Client: My target is a bacterial protein containing a glycosyl transferase family 28 C-terminal domain, and the sequence may cover just one domain. The site is a largely helical surface with adjoining loops, and the binder is a nanobody.

Target: MIFMTVGTQLTFDRMVQTVDGWCESRKTNAVFGQISDPGPKGYRPAYFEWRDFIAPDEFNRRYEEADLIIAHAGMGSIISALTMAKPIVIMPRKAVLGEHRNDHQLATAEKFADRSGVYVAWNETELPGLLDRLIENPPSANGEAASAFADPQLIGTVRDFIFSDRKAG

Starting binder: QLQLVESGGGLVQPGGSLRLSCEASGSVYMILIMAWYRQAPGKQRELVAWIISKGVTNYADSVKGRFTISRDNAKNTVYLQMNSLRPEDTAIYYCAALQLTGGELYSHWGKGTPVTVSS

Structure prediction before any mutation:
Amino acid sequence: MIFMTVGTQLTFDRMVQTVDGWCESRKTNAVFGQISDPGPKGYRPAYFEWRDFIAPDEFNRRYEEADLIIAHAGMGSIISALTMAKPIVIMPRKAVLGEHRNDHQLATAEKFADRSGVYVAWNETELPGLLDRLIENPPSANGEAASAFADPQLIGTVRDFIFSDRKAG
Amino acid sequence: QLQLVESGGGLVQPGGSLRLSCEASGSVYMILIMAWYRQAPGKQRELVAWIISKGVTNYADSVKGRFTISRDNAKNTVYLQMNSLRPEDTAIYYCAALQLTGGELYSHWGKGTPVTVSS
């Protein structure tokens, strides 16, 4: 079971199209995607089931049931995968392609690139091969949460979020 | 919204023990991390301990071996067992949570519970 998310604020057609093509070539139905609202002219996948948005309890259920996460390089997706001991493939948005106002996601992906359980596709051409390798040689889930949370960099990042006083609503 | 309520603070002599509780209520889904912070007078707020949903823990060096964080997922409650208390543990102790909502991480804080370690 593979769960894909692009977050809720922006579409990510470059990643979504690539995963759609991968699903076609593999003849797989293992992917469910939350892809934001593509609008009338946005990309709509043909080869995997998707929704624009999903309710929080369904998001949690799909995250828990997934064996692999595919996501934009958002801090929330990465931390969620690590705390839930889920392997995650990330692809950063690029400002030069109009996908984000800045390259914050590139910096985030760089921060997590060498971490066990996090796998980076730096561009769309890398993503299918990475997915093939992970399906053929699934990573172990047993030690990933413990390993991630022994790392001083991740501990510091989590502390910064908690200490920052960011609030929902 | 997620709400956090601490309890269990008080006055205790050096060498004594206290057990703090923090109950989460309201929107309690996707609480990834629960933590205890403390703030002594004139000091910055500092991490004491935290625990993730899979039970992995982390402690500040100053409390290792004396404090134990634990979590009851069924009750959405985190505990801090504080043993061998010292005067420097005197602070307001705050519960914090890191929650995933709408693809973003948010921090939530309780109002704090005071702990005084004094003879």
């Amino acid at each position: 079971m593979i769960f894909m998310t692009v977050g809720t604020q922006l579409t990510f057609d470059r990643m979504v199209q690539t995963v759609d093509g991968w699903c076609e070539s593999r003849k797989t139905n293992a992917v469910f995607g939350q892809i934001s609202d593509p609008g009338p002219k946005g990309y709509r996948p043909a080869y995997f089931e998707w929704r624009d948005f999903i309710a929080p309890d369904e998001f949690n259920r799909r995250y828990e049931e997934a064996d692999l996460i595919i996501a934009h390089a958002g801090m929330g997706s990465i931390i969620s995968a690590l705390t839930m001991a889920k392997p995650i493939v990330i692809m950063p948005r690029k400002a030069v392609l109009g996908e984000h106002r800045n390259d914050h996601q590139l910096a985030t992906a760089e921060k997590f690139a060498d971490r066990s359980g996090v796998y980076v596709a730096w561009n769309e051409t890398e993503l299918p091969g990475l997915l093939d390798r992970l399906i053929e040689n699934p990573p172990s889930a047993n030690g990933e949460a413990a390993s991630a949370f022994a790392d001083p960099q991740l501990i510091g990042t989590v502390r910064d979020f908690i200490f920052s006083d960011r609030k929902a609503g | 919204q997620l709400q956090l309520v601490e309890s269990g603070g008080g006055l205790v002599q050096p060498g004594g023990s206290l057990r703090l509780s923090c109950e989460a209520s309201g929107s309690v889904y996707m609480i990834l991390i629960m933590a205890w912070y403390r703030q002594a007078p004139g000091k910055q707020r500092e991490l004491v301990a935290w625990i993730i949903s899979k039970g992995v823990t982390n402690y500040a060096d100053s409390v290792k071996g004396r404090f134990t964080i634990s979590r009851d997922n069924a009750k959405n409650t985190v505990y801090l067992q504080m043993n061998s208390l010292r005067p420097e543990d005197t602070a307001i102790y705050y519960c914090a949570a890191l929650q995933l909502t709408g693809g973003e991480l948010y921090s939530h804080w309780g109002k704090g519970t005071p702990v005084t370690v004094s003879s």

Consultant: The structures and outcomes here are all computed, so each verdict is a prediction rather than a measured affinity. Numbering runs sequentially along each chain, with no antibody scheme.

At the start, the binder's CDR1 and CDR2 loops cover target T83, M84 and F149, while CDR3 reaches G76, I79 and the target's C-terminal end. Binder framework residues Y37, R45 and W109 lie against target F163.

Client: Label the Y106->E candidate as gain, loss or neutral for predicted binding.

Consultant: Neutral. In CDR3, Y106 rests on target R166, K167 and A168, whereas glutamate finds no lasting partner despite the positive charges nearby. Those tyrosine contacts seem dispensable. The starting design remains the current lead.

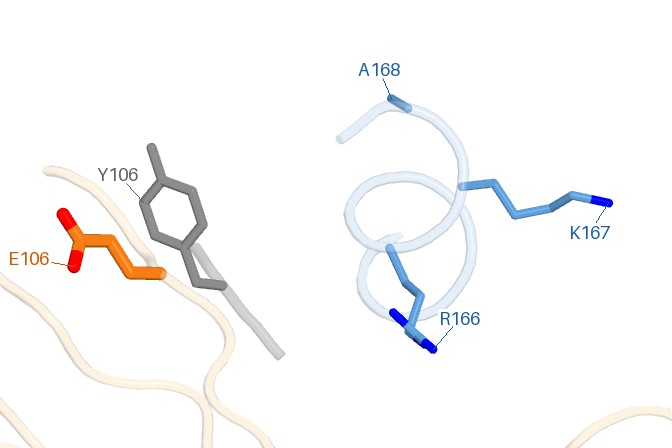
Y106->E, with the old side chain gray, the new one orange, and target R166, K167 and A168 blue. Here and below, any dashes link polar atoms that lie close in one sampled model; the text counts only contacts that most of the models share.

Client: What's the predicted binding verdict on L100->V?

Consultant: Indifferent: no real change. This CDR3 leucine sits against target G76, and the shorter valine only grazes G76 and S80. New contacts elsewhere, including binder L32 with target I79, may compensate. The edit is not kept.

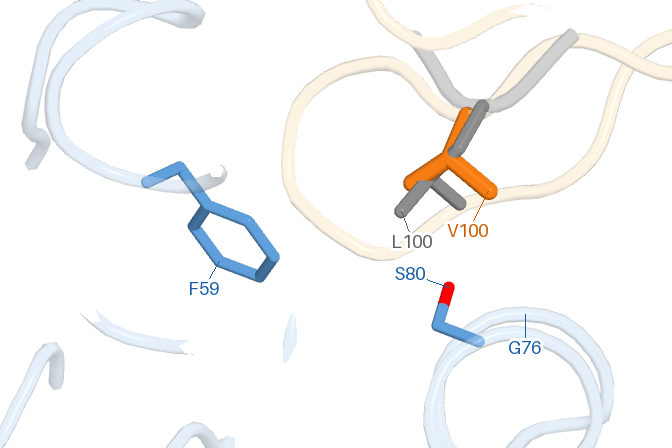
L100->V beside target F59, G76 and S80.

Client: After S53->R/G103->H, is binding expected to go down?

Consultant: No, it stays level. Both original residues hardly reach the target. In CDR2, R53 forms a salt bridge to target E64, and in CDR3, H103 meets target G7, T8 and F59. However, binder S107 loses its backbone hydrogen bond with target R166. The added contacts bring no net benefit, and neither edit is kept.

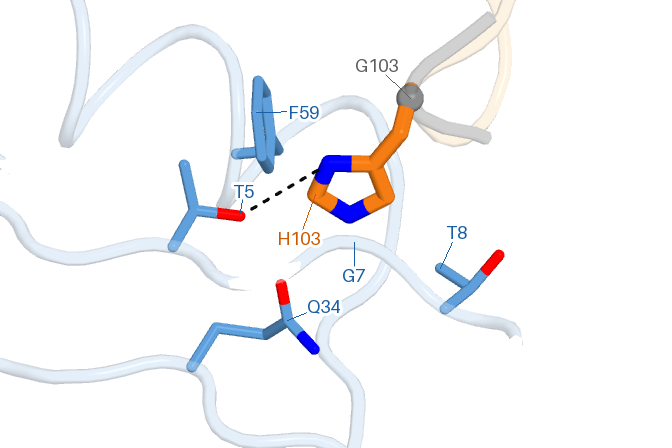
G103->H near target G7, T8 and F59.

Client: Is L98->V a predicted gain, a loss or neutral?

Consultant: Neutral. L98 in CDR3 touches target F161 and I162, while valine keeps only I162. Reaching F161 appears to matter little, and the current lead stands.

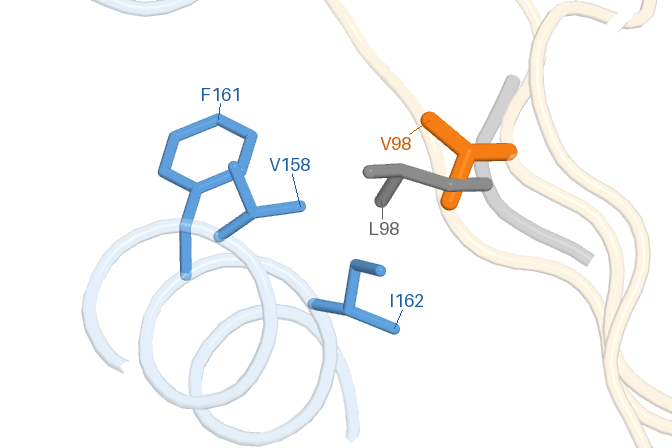
L98->V with target V158, F161 and I162.

Client: What's the modelled verdict on Y106->V?

Consultant: Indifferent, so it is set aside. Valine gives up the tyrosine's contacts with target R166, K167 and A168. An aromatic, an acidic and a small nonpolar residue all fare alike, suggesting that this position contributes little.

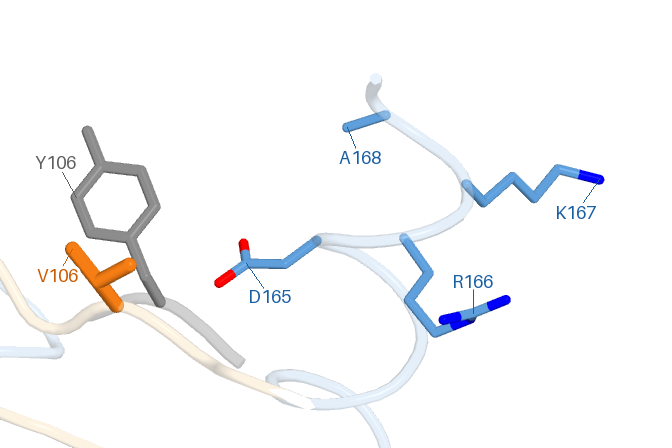
Y106->V with target D165, R166, K167 and A168.

Client: Does predicted binding drop after S53->I?

Consultant: No, it goes up instead. Serine only brushes target T83, while isoleucine settles against M84. A branched hydrocarbon suits methionine's nonpolar side chain, which plausibly outweighs the hydrogen bonds lost by binder S107 and W109. This candidate becomes the current lead.

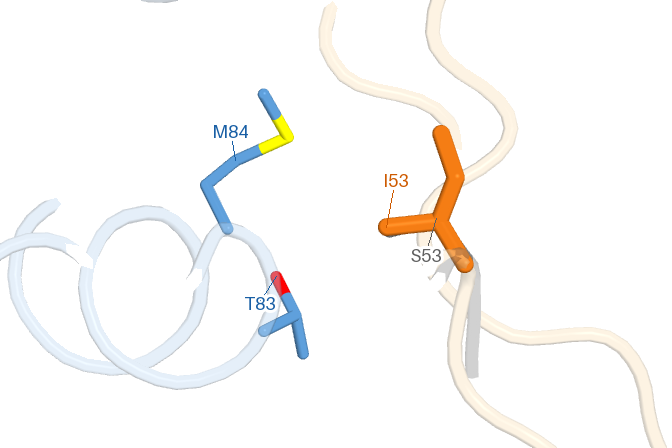
S53->I beside target T83 and M84.

Client: How would you label L32->W for predicted binding?

Consultant: Neutral. In CDR1, L32 covers target S80, T83 and M84. The much larger tryptophan reaches I79, F149 and V158 instead, and the binder shifts, with its Y29 leaving target P56 and its M30 leaving N60 and M84. It looks like an even trade, and leucine stays.

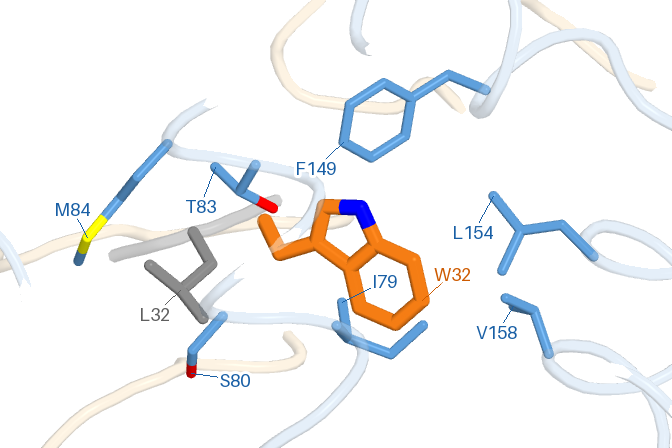
L32->W among target I79, S80, T83, M84, F149 and V158.

Client: What's the verdict on L98->T/G103->S?

Consultant: Favorable: stronger predicted binding. Within CDR3, the smaller, more polar T98 keeps target I162 and releases F161, while S103 rests on target F59, which glycine scarcely reaches. Binder Y29 and M30 also pick up target D57 and E64, respectively. This comparison cannot divide the credit, and both edits enter the current lead.

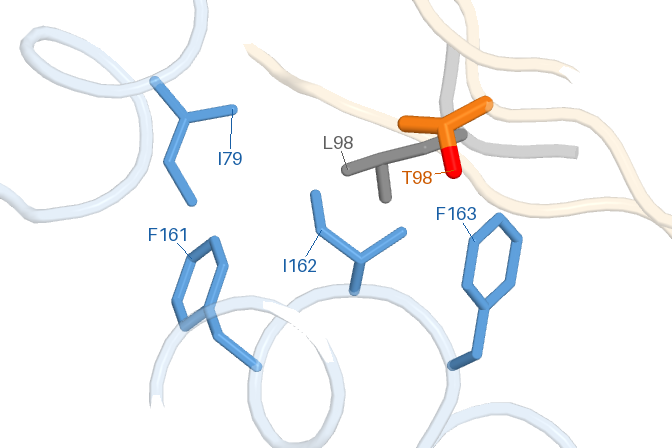
L98->T with target I79, F161, I162 and F163.

Client: After E104->P, does modelled binding go down?

Consultant: No, it rises. The CDR3 glutamate only skims target T8, and proline has no persistent contact, so direct interactions don't explain this. Proline restricts the backbone and may hold the loop in a useful shape. Binder L105 and S107 gain contact with target I162, and the backbone of binder M30 hydrogen-bonds to target N60. The edit is carried forward.

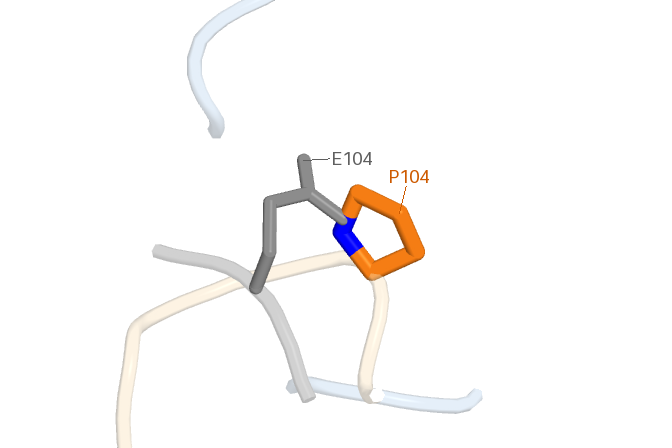
E104->P, with the old binder laid onto the new pose and no target residue close enough to draw.

Client: Label M30->I/S107->T as gain, loss or neutral.

Consultant: A predicted loss. In CDR1, I30 retains methionine's contacts with target N60 and M84 and also touches E64. In CDR3, T107 keeps serine's hydrogen bond to the backbone of target I162 but no longer nestles against I162 and F163. Both new residues branch close to the backbone, which may make them harder to fit. Either could be responsible, and neither is kept.

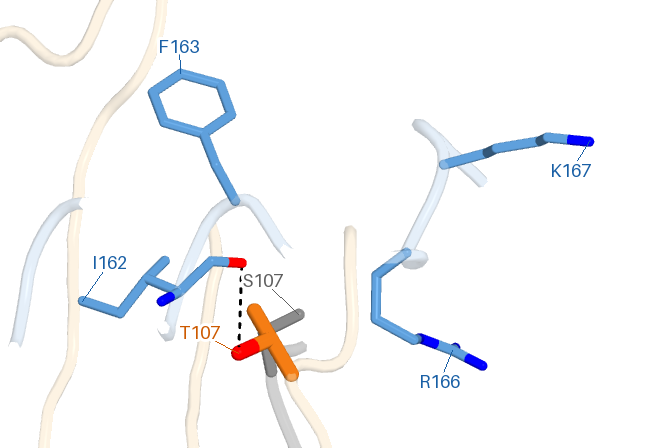
S107->T near target I162, F163, R166 and K167.

Client: What's the binding verdict on L100->F?

Consultant: Unfavorable: much weaker predicted binding. In the current lead, L100 lies against target F59, N60 and Y63. Phenylalanine keeps F59, Y63 and the backbone hydrogen bond to N60, and extends to S80, but binder M30 loses its own bond to N60. The rigid ring may be too bulky for this space, so leucine stays.

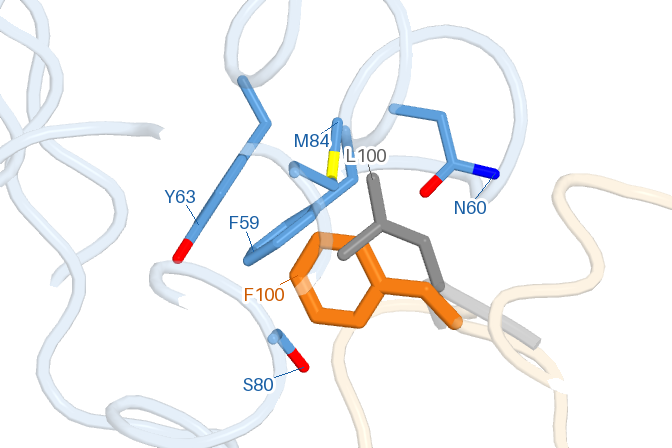
L100->F among target F59, N60, Y63 and S80.

Client: With I52->T/L100->Y, is binding expected to fall?

Consultant: Yes, sharply. In CDR2, I52 spans target T83 and F149, and threonine loses F149. Y100 keeps target F59 and Y63, reaches G76 and S80, and hydrogen-bonds to S77, but gives up leucine's hold on N60. The phenylalanine result makes the ring a likely cause, though lost nonpolar contact at position 52 may contribute. Both edits are dropped.

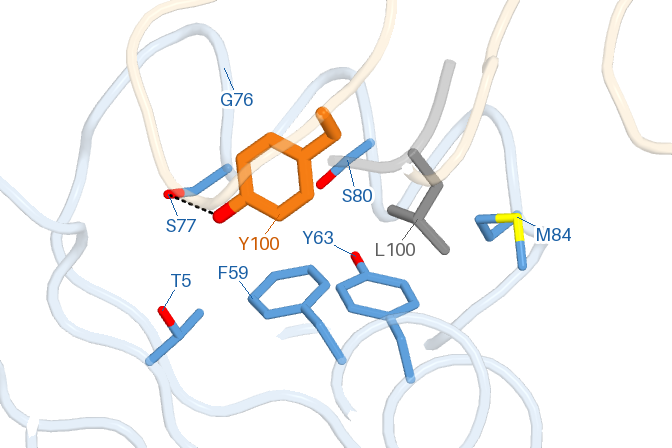
L100->Y among target F59, Y63, G76, S77 and S80.

Client: Which predicted label fits K54->R: gain, loss or neutral?

Consultant: Neutral. Both long, positively charged side chains lean from CDR2 onto target M84, and arginine also touches A85. Neither that nor new backbone hydrogen bonds from binder S103 to target T8 brings a net benefit. The current lead keeps lysine.

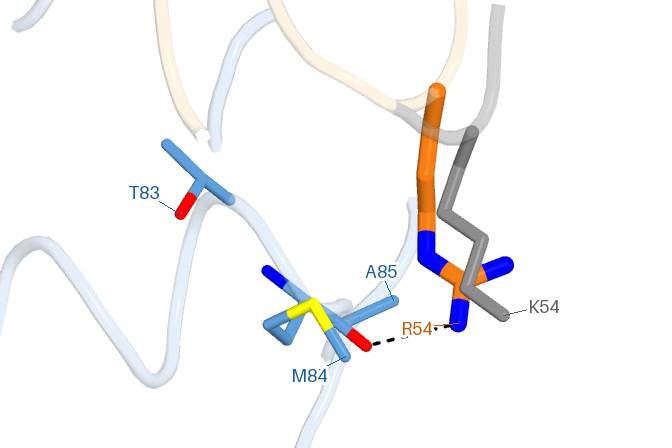
K54->R beside target T83, M84 and A85.

Client: What's the computed verdict on N58->Y?

Consultant: Favorable: stronger predicted binding. Both residues contact target I155 from CDR2, so the partner alone doesn't explain it. A broad aromatic ring may cover that nonpolar side chain better than a small amide does. Binder R45 also gains a salt bridge to target D165. This candidate becomes the current lead.

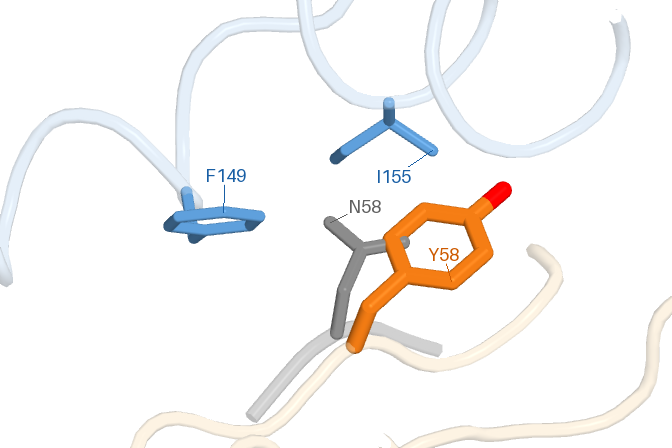
N58->Y with target F149 and I155.

Client: After L32->I/G102->S, does predicted binding go down?

Consultant: Yes, it goes down. I32 keeps target S80 and M84 but loses T83. In CDR3, G102 only brushes target T8 and F59, whereas serine contacts F59 and makes hydrogen bonds to T5, H72 and S77. The binder shifts, and its R45 loses the salt bridge to target D165. The new bonds may not repay that rearrangement, though the edits' effects cannot be separated. Neither is kept.

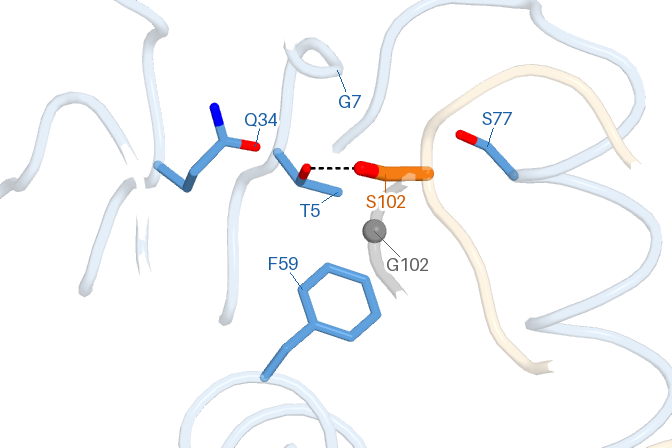
G102->S near target T5, F59 and S77, with the old binder laid onto the new pose.

Client: Label Y58->I for expected binding.

Consultant: Neutral. Isoleucine retains target I155 and adds F149. Since it does about as well as tyrosine, which beats asparagine, nonpolar surface probably matters more here than aromaticity. Y58 stays in the current lead.

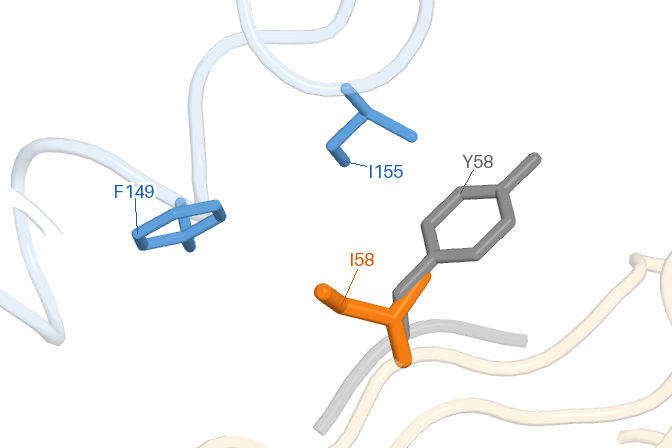
Y58->I with target F149 and I155.

Client: What's the verdict on T98->L?

Consultant: Unfavorable: far weaker predicted binding. T98 touches target I162 and F163, while leucine exchanges F163 for F161 and the binder repositions. Binder I33 also loses target F163, and M30 loses its hydrogen bond to target N60.

This reversal isolates position 98 and supports keeping threonine, perhaps because its compact shape lets the binder seat around F163. Valine is neutral in the starting design, so the hydroxyl or the surrounding edits may matter as well as size.

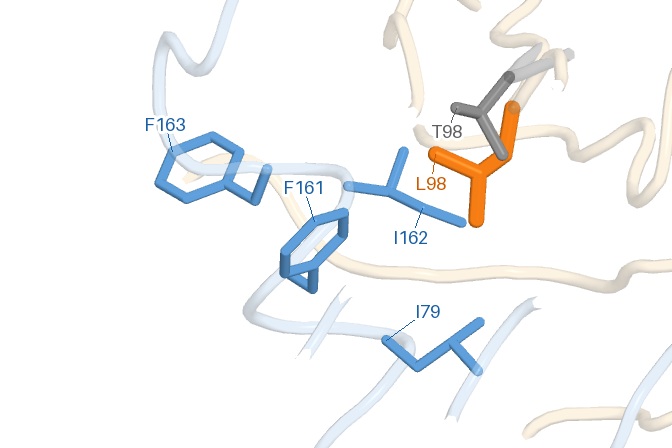
T98->L with target I79, F161, I162 and F163.

Client: Which candidate is best overall?

Consultant: The one carrying S53->I/N58->Y/L98->T/G103->S/E104->P. Its predicted binding is far better than the start's, and its interface is modelled with confidence.

Final binder: QLQLVESGGGLVQPGGSLRLSCEASGSVYMILIMAWYRQAPGKQRELVAWIIIKGVTYYADSVKGRFTISRDNAKNTVYLQMNSLRPEDTAIYYCAATQLTGSPLYSHWGKGTPVTVSS

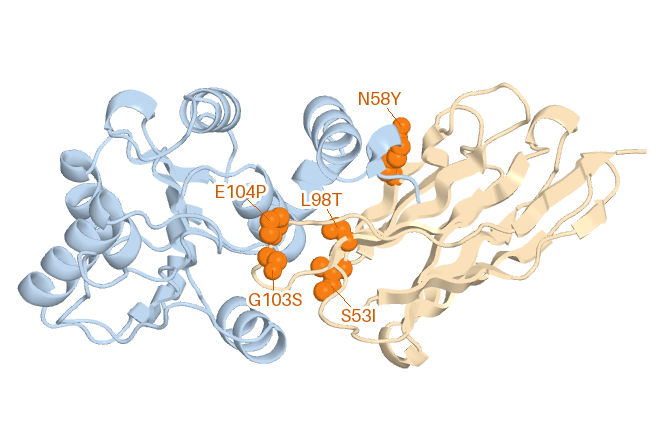
The whole final complex, with the target pale blue, the binder pale orange and side chains that differ from the start as orange spheres.

Client: What does this target want from a binder?

Consultant: The predictions favor well-fitted nonpolar side chains. Binder L32, I52 and I53 cover the target's T83 and M84 patch, and tyrosine or isoleucine at 58 covers I155. Binder I33, Y37, W50 and W109 gather around target F163, with R45 pairing with nearby D165.

In CDR3, they favor compact T98 and hydrogen-bonding S107 against target I162 and F163, leucine at 100 against F59 and Y63, and proline at 104, probably for loop shape. S103 accompanies these without separate evidence. Positions 54 and 106 tolerate the replacements tried.

They argue against an aromatic ring at 100, leucine at 98 in the final setting, and the pairs M30->I/S107->T and L32->I/G102->S. Extra hydrogen bonds or salt bridges alone do not reliably improve predicted binding, so judge each new contact alongside what it displaces.